Minibinder swaps against a DNA methyltransferase

Target DNA methyltransferase sequence: MGVDIAPQPRYPFEFVQAEAIQFLLTYGHRFDFIHASPPCQLYSKTQRIMQNDHPDLLAPTREALNAVGVPWVIENVMGAEPEMRNPVLLCGAYFGLNTYRHRLFEPGGWELKEPDHPEHVRRQTKMGRRRKPDEMGIYVGNFIGVDDAKEDLGVPWMSREGIRECIPPAYTEYVGKAFLEQLH

Starting minibinder: MKKSKLYALFFKDPDGNSVSFFFYELEGRKILFISGDFGNPLYDPSKVKSPIKFKVKKFEFEIEVVES

Structure prediction before any mutation:
């Protein structure tokens, strides 16, 4: 489901990003916890955005979150690690999922415990075919097996496009529970 | 995660870039979830029922409510 943005479509991504930062700065204080997953598509479209000469997309998000002053977490893919501050790794194997899907979580204003990272004993499936029962799914790019991905990631409502980018609900549940345990 | 309400605001440009805002409660705590492309995995679009409105500086948003 989508909403068309505003009267200035010439630079729609920059406009949408500015709207998100402005919303965060204006209304973020009304929340007890803020989770931000800046779009990883920027890293993919400009494959050198993670390098020295490109803007750090995470920095404006972090600055806004700090200005809001409530506990937060920033999530991103492994490729963003050089731009993250003390991130915690979550792996699907820790949650008993049939996919490794590594994601990094940078906490701010609280501490997030990193679980022990299980040994990767099951190999990942090959691109272009469905996962075998003894393999771990890899659900990026032009993967095969949308129904397998829905089950393995725990996202039965997601489209193929959402599956490529999604955070397994087990991860966000872990983070949310960890935050709730630290209240007071 | 069990929740009684999920509110969603979704922006998408013609080039397919998007930002999603999800507003939900977890054990009485209000959580803001901001994500790029195609939403929060905790959200089921078939369960969106009633929006609430937020006013942002230049715009007025209508936020759709998702109930579990």
């Amino acid at each position: 489901m989508g909403v068309d943005i505003a009267p200035q479509p010439r630079y729609p991504f920059e406009f949408v990003q500015a709207e998100a930062i402005q919303f965060l700065l204006t209304y973020g204080h009304r929340f007890d916890f803020i989770h931000a997953s800046p779009p990883c598509q920027l890293y993919s479209k400009t494959q050198r955005i993670m390098q020295n000469d490109h803007p750090d997309l995470l920095a404006p998000t972090r600055e806004a979150l700090n200005a809001v002053g409530v506990p937060w977490v920033i999530e991103n893919v492994m490729g963003a690690e050089p731009e993250m501050r003390n991130p915690v790794l979550l792996c699907g194997a820790y949650f008993g999922l049939n996919t490794y899907r590594h994601r990094l979580f940078e906490p701010g204003g609280w501490e997030l415990k990193e679980p022990d990272h299980p040994e990767h004993v099951r190999r990942q499936t090959k691109m272009g075919r469905r996962r075998k029962p003894d393999e771990m799914g890899i659900y990026v790019g032009n993967f095969i097996g949308v129904d397998d991905a829905k089950e393995d990631l725990g996202v039965p409502w997601m489209s193929r496009e959402g599956i490529r980018e999604c955070i397994p609900p087990a991860y966000t549940e872990y983070v949310g529970k960890a935050f709730l345990e630290q209240l007071h | 995660m069990k929740k009684s309400k999920l509110y969603a605001l979704f922006f998408k440009d013609p080039d397919g870039n998007s930002v999603s805002f999800f507003f939900y409660e977890l054990e009485g705590r209000k959580i803001l979830f901001i994500s790029g492309d195609f939403g929060n995995p905790l959200y089921d679009p078939s369960k969106v029922k009633s929006p609430i409105k937020f006013k942002v500086k230049k715009f007025e948003f209508e936020i759709e409510v998702v109930e579990s």

All structures and binding effects described here are computed predictions, and none has been measured.

The first design, G36N, is predicted to bind about as well as the start, which remains the incumbent, or best design so far. The loop glycine forms a backbone hydrogen bond with target S37. In a shifted pose, asparagine loses that bond and only grazes target S37 and E165.

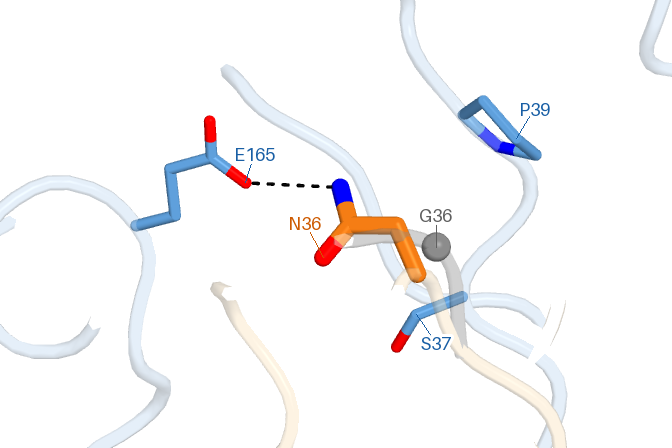
G36N near target S37, P39 and E165, with the old side chain gray, the new one orange and target residues blue. Each close-up shows one of several predicted models, with close polar atoms joined by dashes; the text follows the consensus of the predictions, so the two can differ.

D37G/F38W leaves predicted binding essentially unchanged and is not kept. Loop position 37 hardly reaches the target either way, and tryptophan only brushes target E161 and G162, where phenylalanine packs. New contacts from binder F11 and F21 to target F15 may offset that loss.

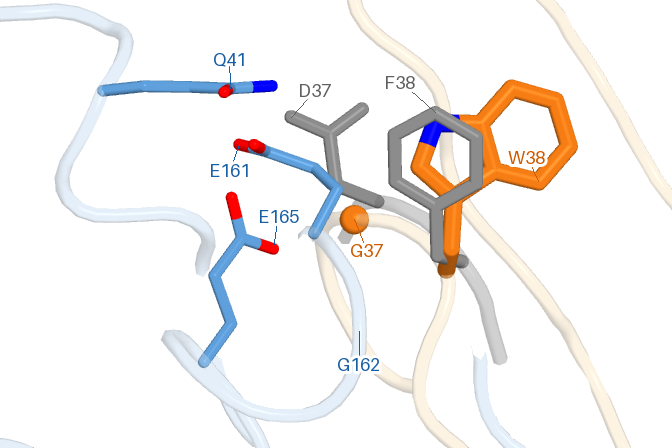
D37G and F38W beside target Q41, E161, G162 and E165.

I31Y/L32I/L42Y/K55Y is predicted to bind worse. In the incumbent's third strand, I31 rests on target F33, while L32 pairs with the target's backbone and sits among target F23, F31 and I34. Reshaping this strand may spoil the fit, but the design has no reliable pose and no single swap can be blamed.

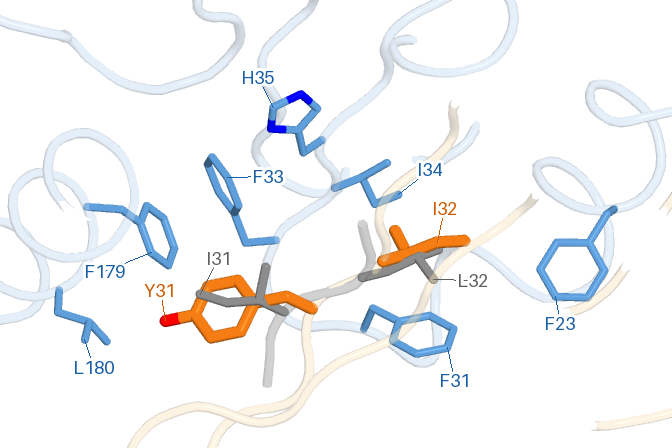
I31Y and L32I with target F23, F31, F33, I34 and H35.

With E27F/L32Y, predicted binding is also worse. The incumbent's loop residue E27 lies against target L180, and the new contacts are uncertain. Tyrosine at binder position 32 may be too large and polar for the hydrophobic site that leucine fills, though it is not tested alone.

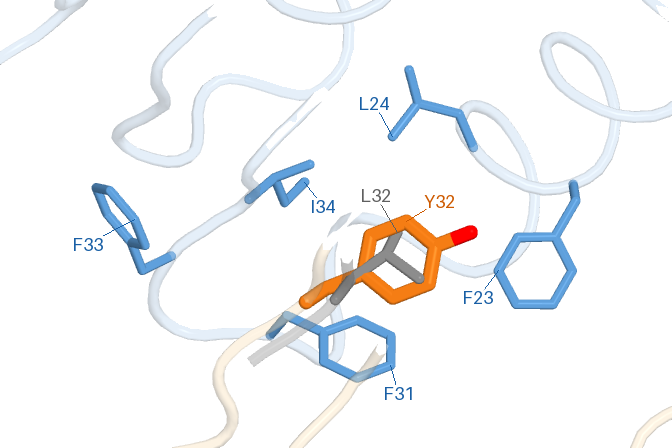
L32Y among target F23, L24, F31, F33 and I34.

The next design, F33T/G36K/Y43F/D44L, is expected to bind worse and cannot be placed with confidence. It removes the binder ring that lies on target H35 and T172, replaces an aspartate touching target W157, and puts a long, charged side chain near target S37. Any of these could contribute.

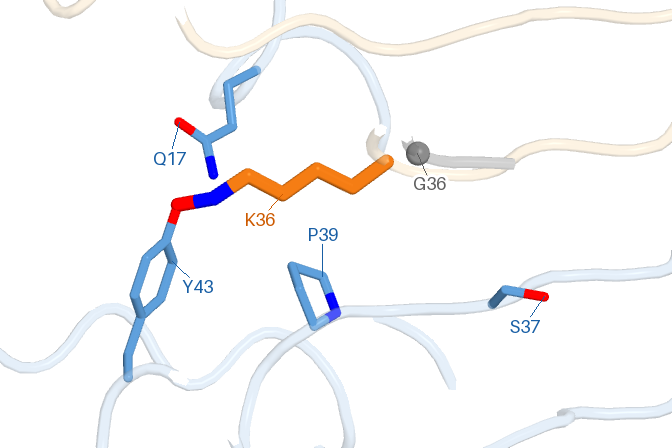
G36K near target Q17, S37, P39 and Y43.

L32Y/I34Y/Y43W/E64R is predicted to bind worse too. Binder L32 and I34 both pair with the target's backbone, and the isoleucine also meets target L24, whereas the other two positions make little or no contact. The tyrosines may crowd the paired strand, but there is no dependable pose to confirm it.

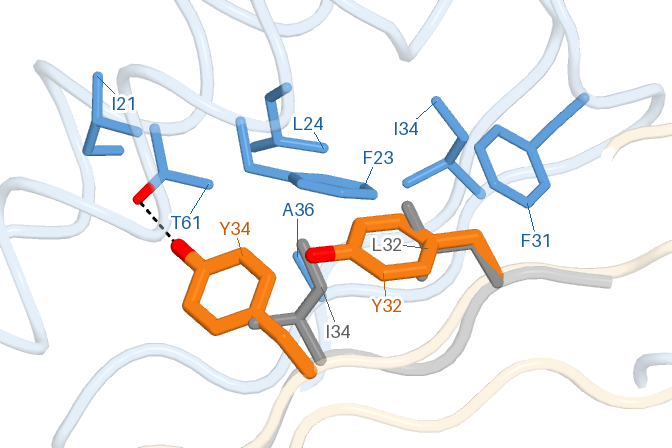
L32Y and I34Y with target F23, L24, F31, I34 and A36.

For D13I/N17D/I31W/G36T, the prediction is again worse binding. In the incumbent, D13 touches target P12, I31 touches target F33 and G36 bonds to target S37. Added bulk along the paired strand is a possible cause, although the replacements' contacts are unresolved.

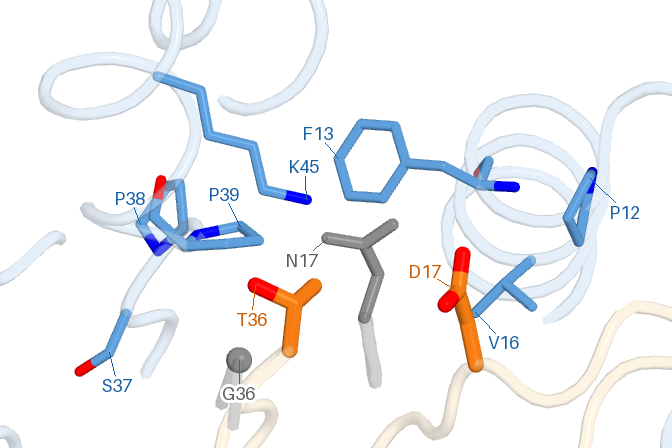
N17D and G36T laid onto the incumbent's pose, near target P12, V16, S37, P39 and K45.

F54Y makes no real difference to predicted binding, so the start is still the incumbent. This fourth-strand position loses its contact with target F23, and binder V56 leaves target F23 and Y27, while binder M1 reaches target E173. The fourth strand's contacts therefore seem dispensable.

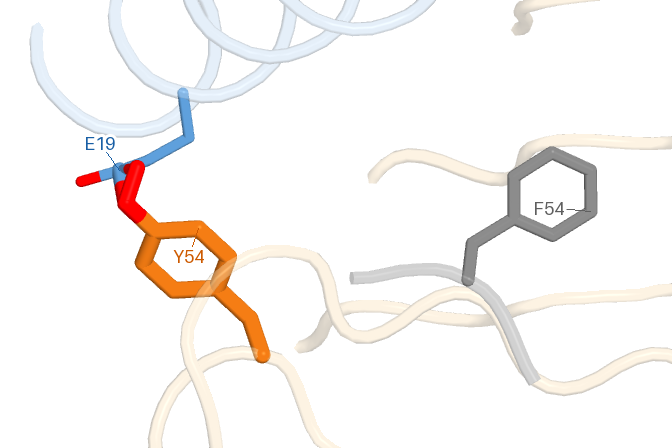
F54Y near target E19, with the old binder laid onto the new pose.

L26V/K30A/Y43H/F59M is predicted to bind about the same and is set aside. The shorter valine draws back from target G176 and L180, while methionine gains target F15. Alanine keeps the lysine's hydrogen bonds to target D32 and F33, since these come from the binder's backbone.

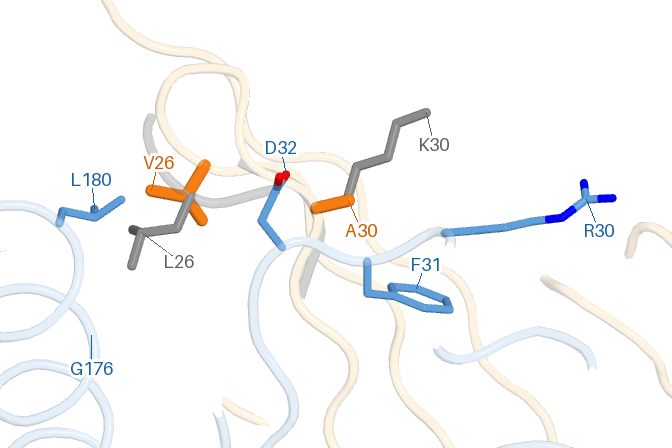
L26V and K30A with target R30, F31, D32, G176 and L180.

R29I/N40H is predicted to bind better and becomes the incumbent. On the third strand, isoleucine retains the arginine's contacts with target D32, L180 and L183 and adds target F179. A nonpolar side chain plausibly suits that hydrophobic helix face. The loop histidine also begins to graze target W157 and M158, so credit cannot go to either swap alone.

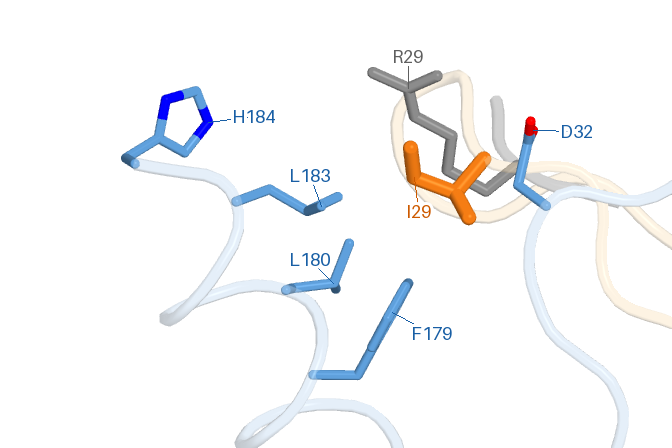
R29I beside target D32, F179, L180 and L183.

F33E on its own is predicted to bind worse and is dropped. The third-strand phenylalanine lies against target H35 and T172, but glutamate only skims H35. Losing the ring's packing probably costs more than the shifted pose gains elsewhere.

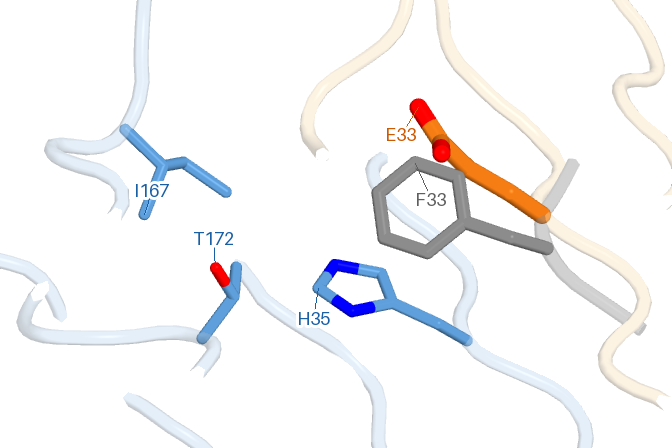
F33E with target H35, I167 and T172.

F11L/F33E/G39E/Y43F is expected to bind better, and all four swaps carry forward. Where glycine scarcely reaches target M158, binder E39 packs against it and hydrogen bonds to target S159. Binder F43 gains a backbone hydrogen bond with target W157, L11 keeps the contact with target E19, and E33 rests on target H35. Because F33E alone is unfavorable, the gain likely depends on its companions, perhaps through the new loop bonds.

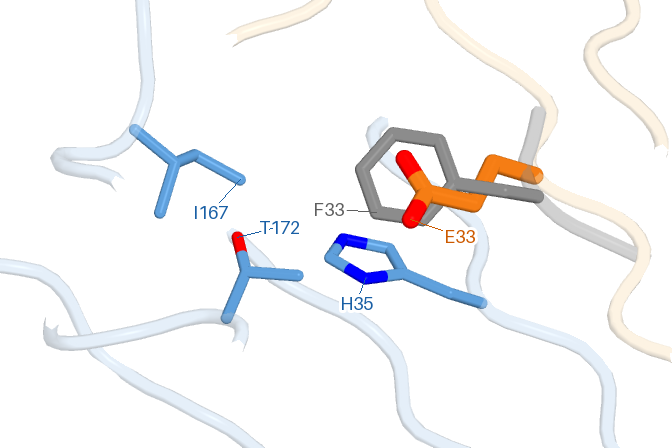
F33E in the combined design, with target H35, I167 and T172.

D13V/F21I/F43D/K58V is predicted to bind far worse and yields no trustworthy pose. It takes away the second-strand ring that lies on target A20 and F23, and puts a charge at the loop position bonded to target W157. These seem likelier causes than the swaps at binder positions 13 and 58, whose contacts are faint.

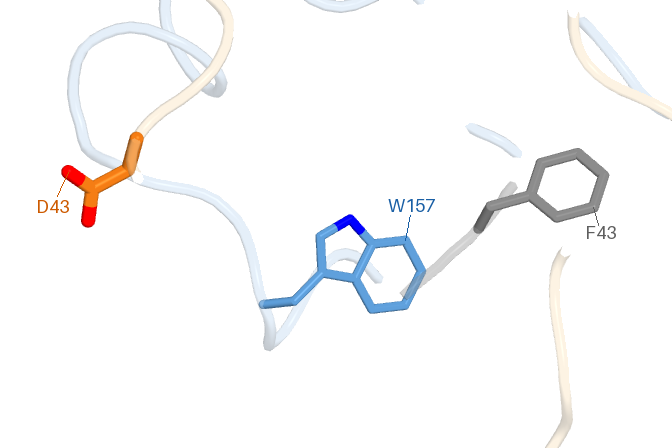
F43D laid onto the incumbent's pose, beside target W157.

G36N, now made on the current incumbent, is predicted to bind far better and is kept. Here the glycine only grazes target S37, and asparagine packs against target P39. The pose also shifts, ending a close approach between the negative charges of binder D37 and target E165. Unlike in the first design, the glycine has no backbone bond to give up, which may help explain why the same swap fares differently.

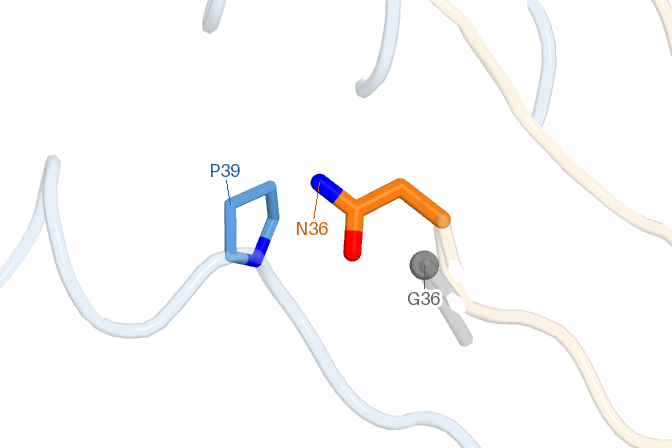
G36N next to target P39.

With V19W, the design is predicted to bind far worse. The second-strand valine touches target V16, and tryptophan extends to target A20, P39 and L57 as well. However, binder L11 loses target E19 and binder F59 loses target F15. The large ring may lever neighboring strands off the target's helix even as it gains contacts of its own.

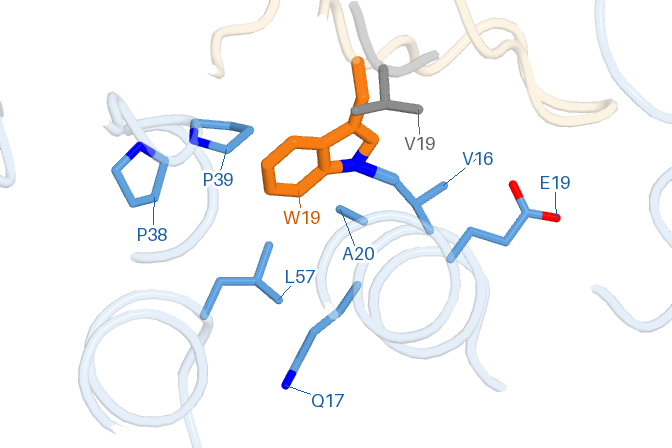
V19W among target V16, E19, A20, P39 and L57.

L11Q/L32H is also expected to bind far worse, and its placement is uncertain. Polar side chains replace the first-strand leucine against target E19 and the third-strand leucine among target F23, F31 and I34. Histidine probably suits that hydrophobic cluster poorly, though its effect cannot be separated from the glutamine's.

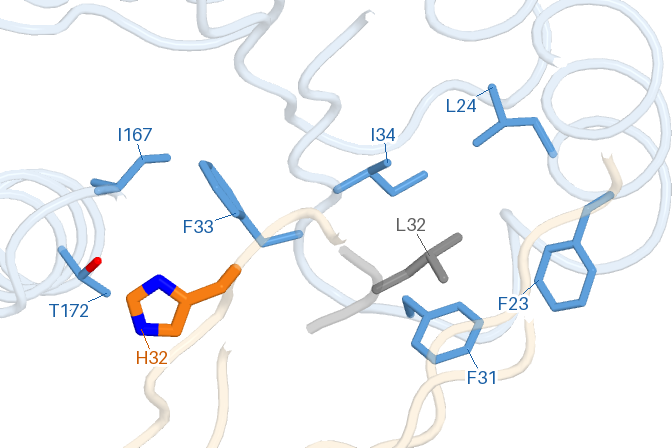
L32H laid onto the incumbent's pose, with target F23, L24, F31, F33 and I34.

P51R/K58D is predicted to bind better and takes over as the incumbent. Neither position, one in the fourth strand and one in a loop, has a steady target contact before or after, so the contacts do not explain the gain.

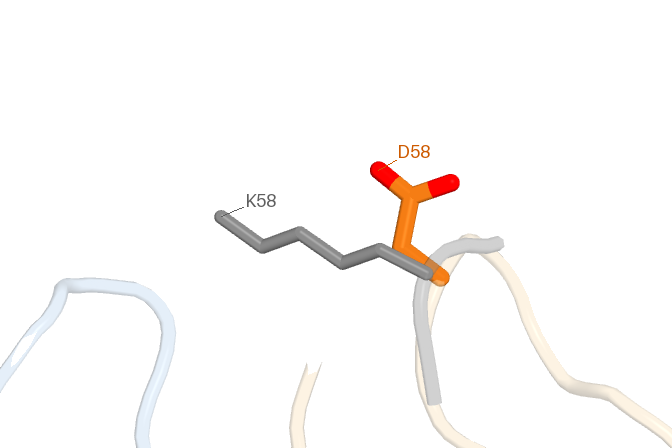
K58D, with no target residue close enough to be drawn.

That design is the best overall and is predicted to bind far better than the start. It carries F11L/R29I/F33E/G36N/G39E/N40H/Y43F/P51R/K58D, and its interface is modelled with confidence.

Final minibinder: MKKSKLYALFLKDPDGNSVSFFFYELEGIKILEISNDFEHPLFDPSKVKSRIKFKVKDFEFEIEVVES

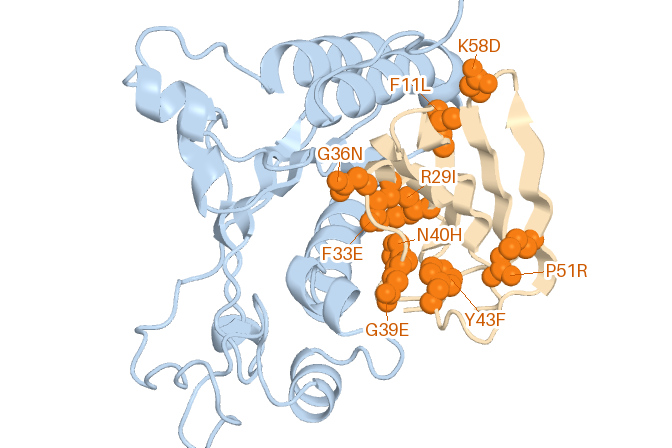
The final complex, with the target pale blue, the binder pale orange and side chains that differ from the start as orange spheres.

The predictions favor a binder that pairs a strand with the target's own, using the backbone of binder positions 30, 32 and 34 along target D32 to S37. Position 30 appears to tolerate a small side chain, while the surrounding packing is hydrophobic. Binder L32, I34, F21 and F23 cover target A20, F23, L24 and F31, and binder I29 meets target F179, L180 and L183. Modest nonpolar residues at binder positions 11 and 19 fit the target helix around F15 to E19.

In the binder's loop, the favored combination has glutamate at 39 bonding to target S159, the backbone of P41 and F43 bonding to target W157, and asparagine at 36, which helps only in the later background. The predictions argue against tryptophan at binder position 19 and against F33E by itself. They also suggest keeping binder F21, I31 and especially L32, since every design that replaces one is predicted to bind worse, although always alongside other swaps.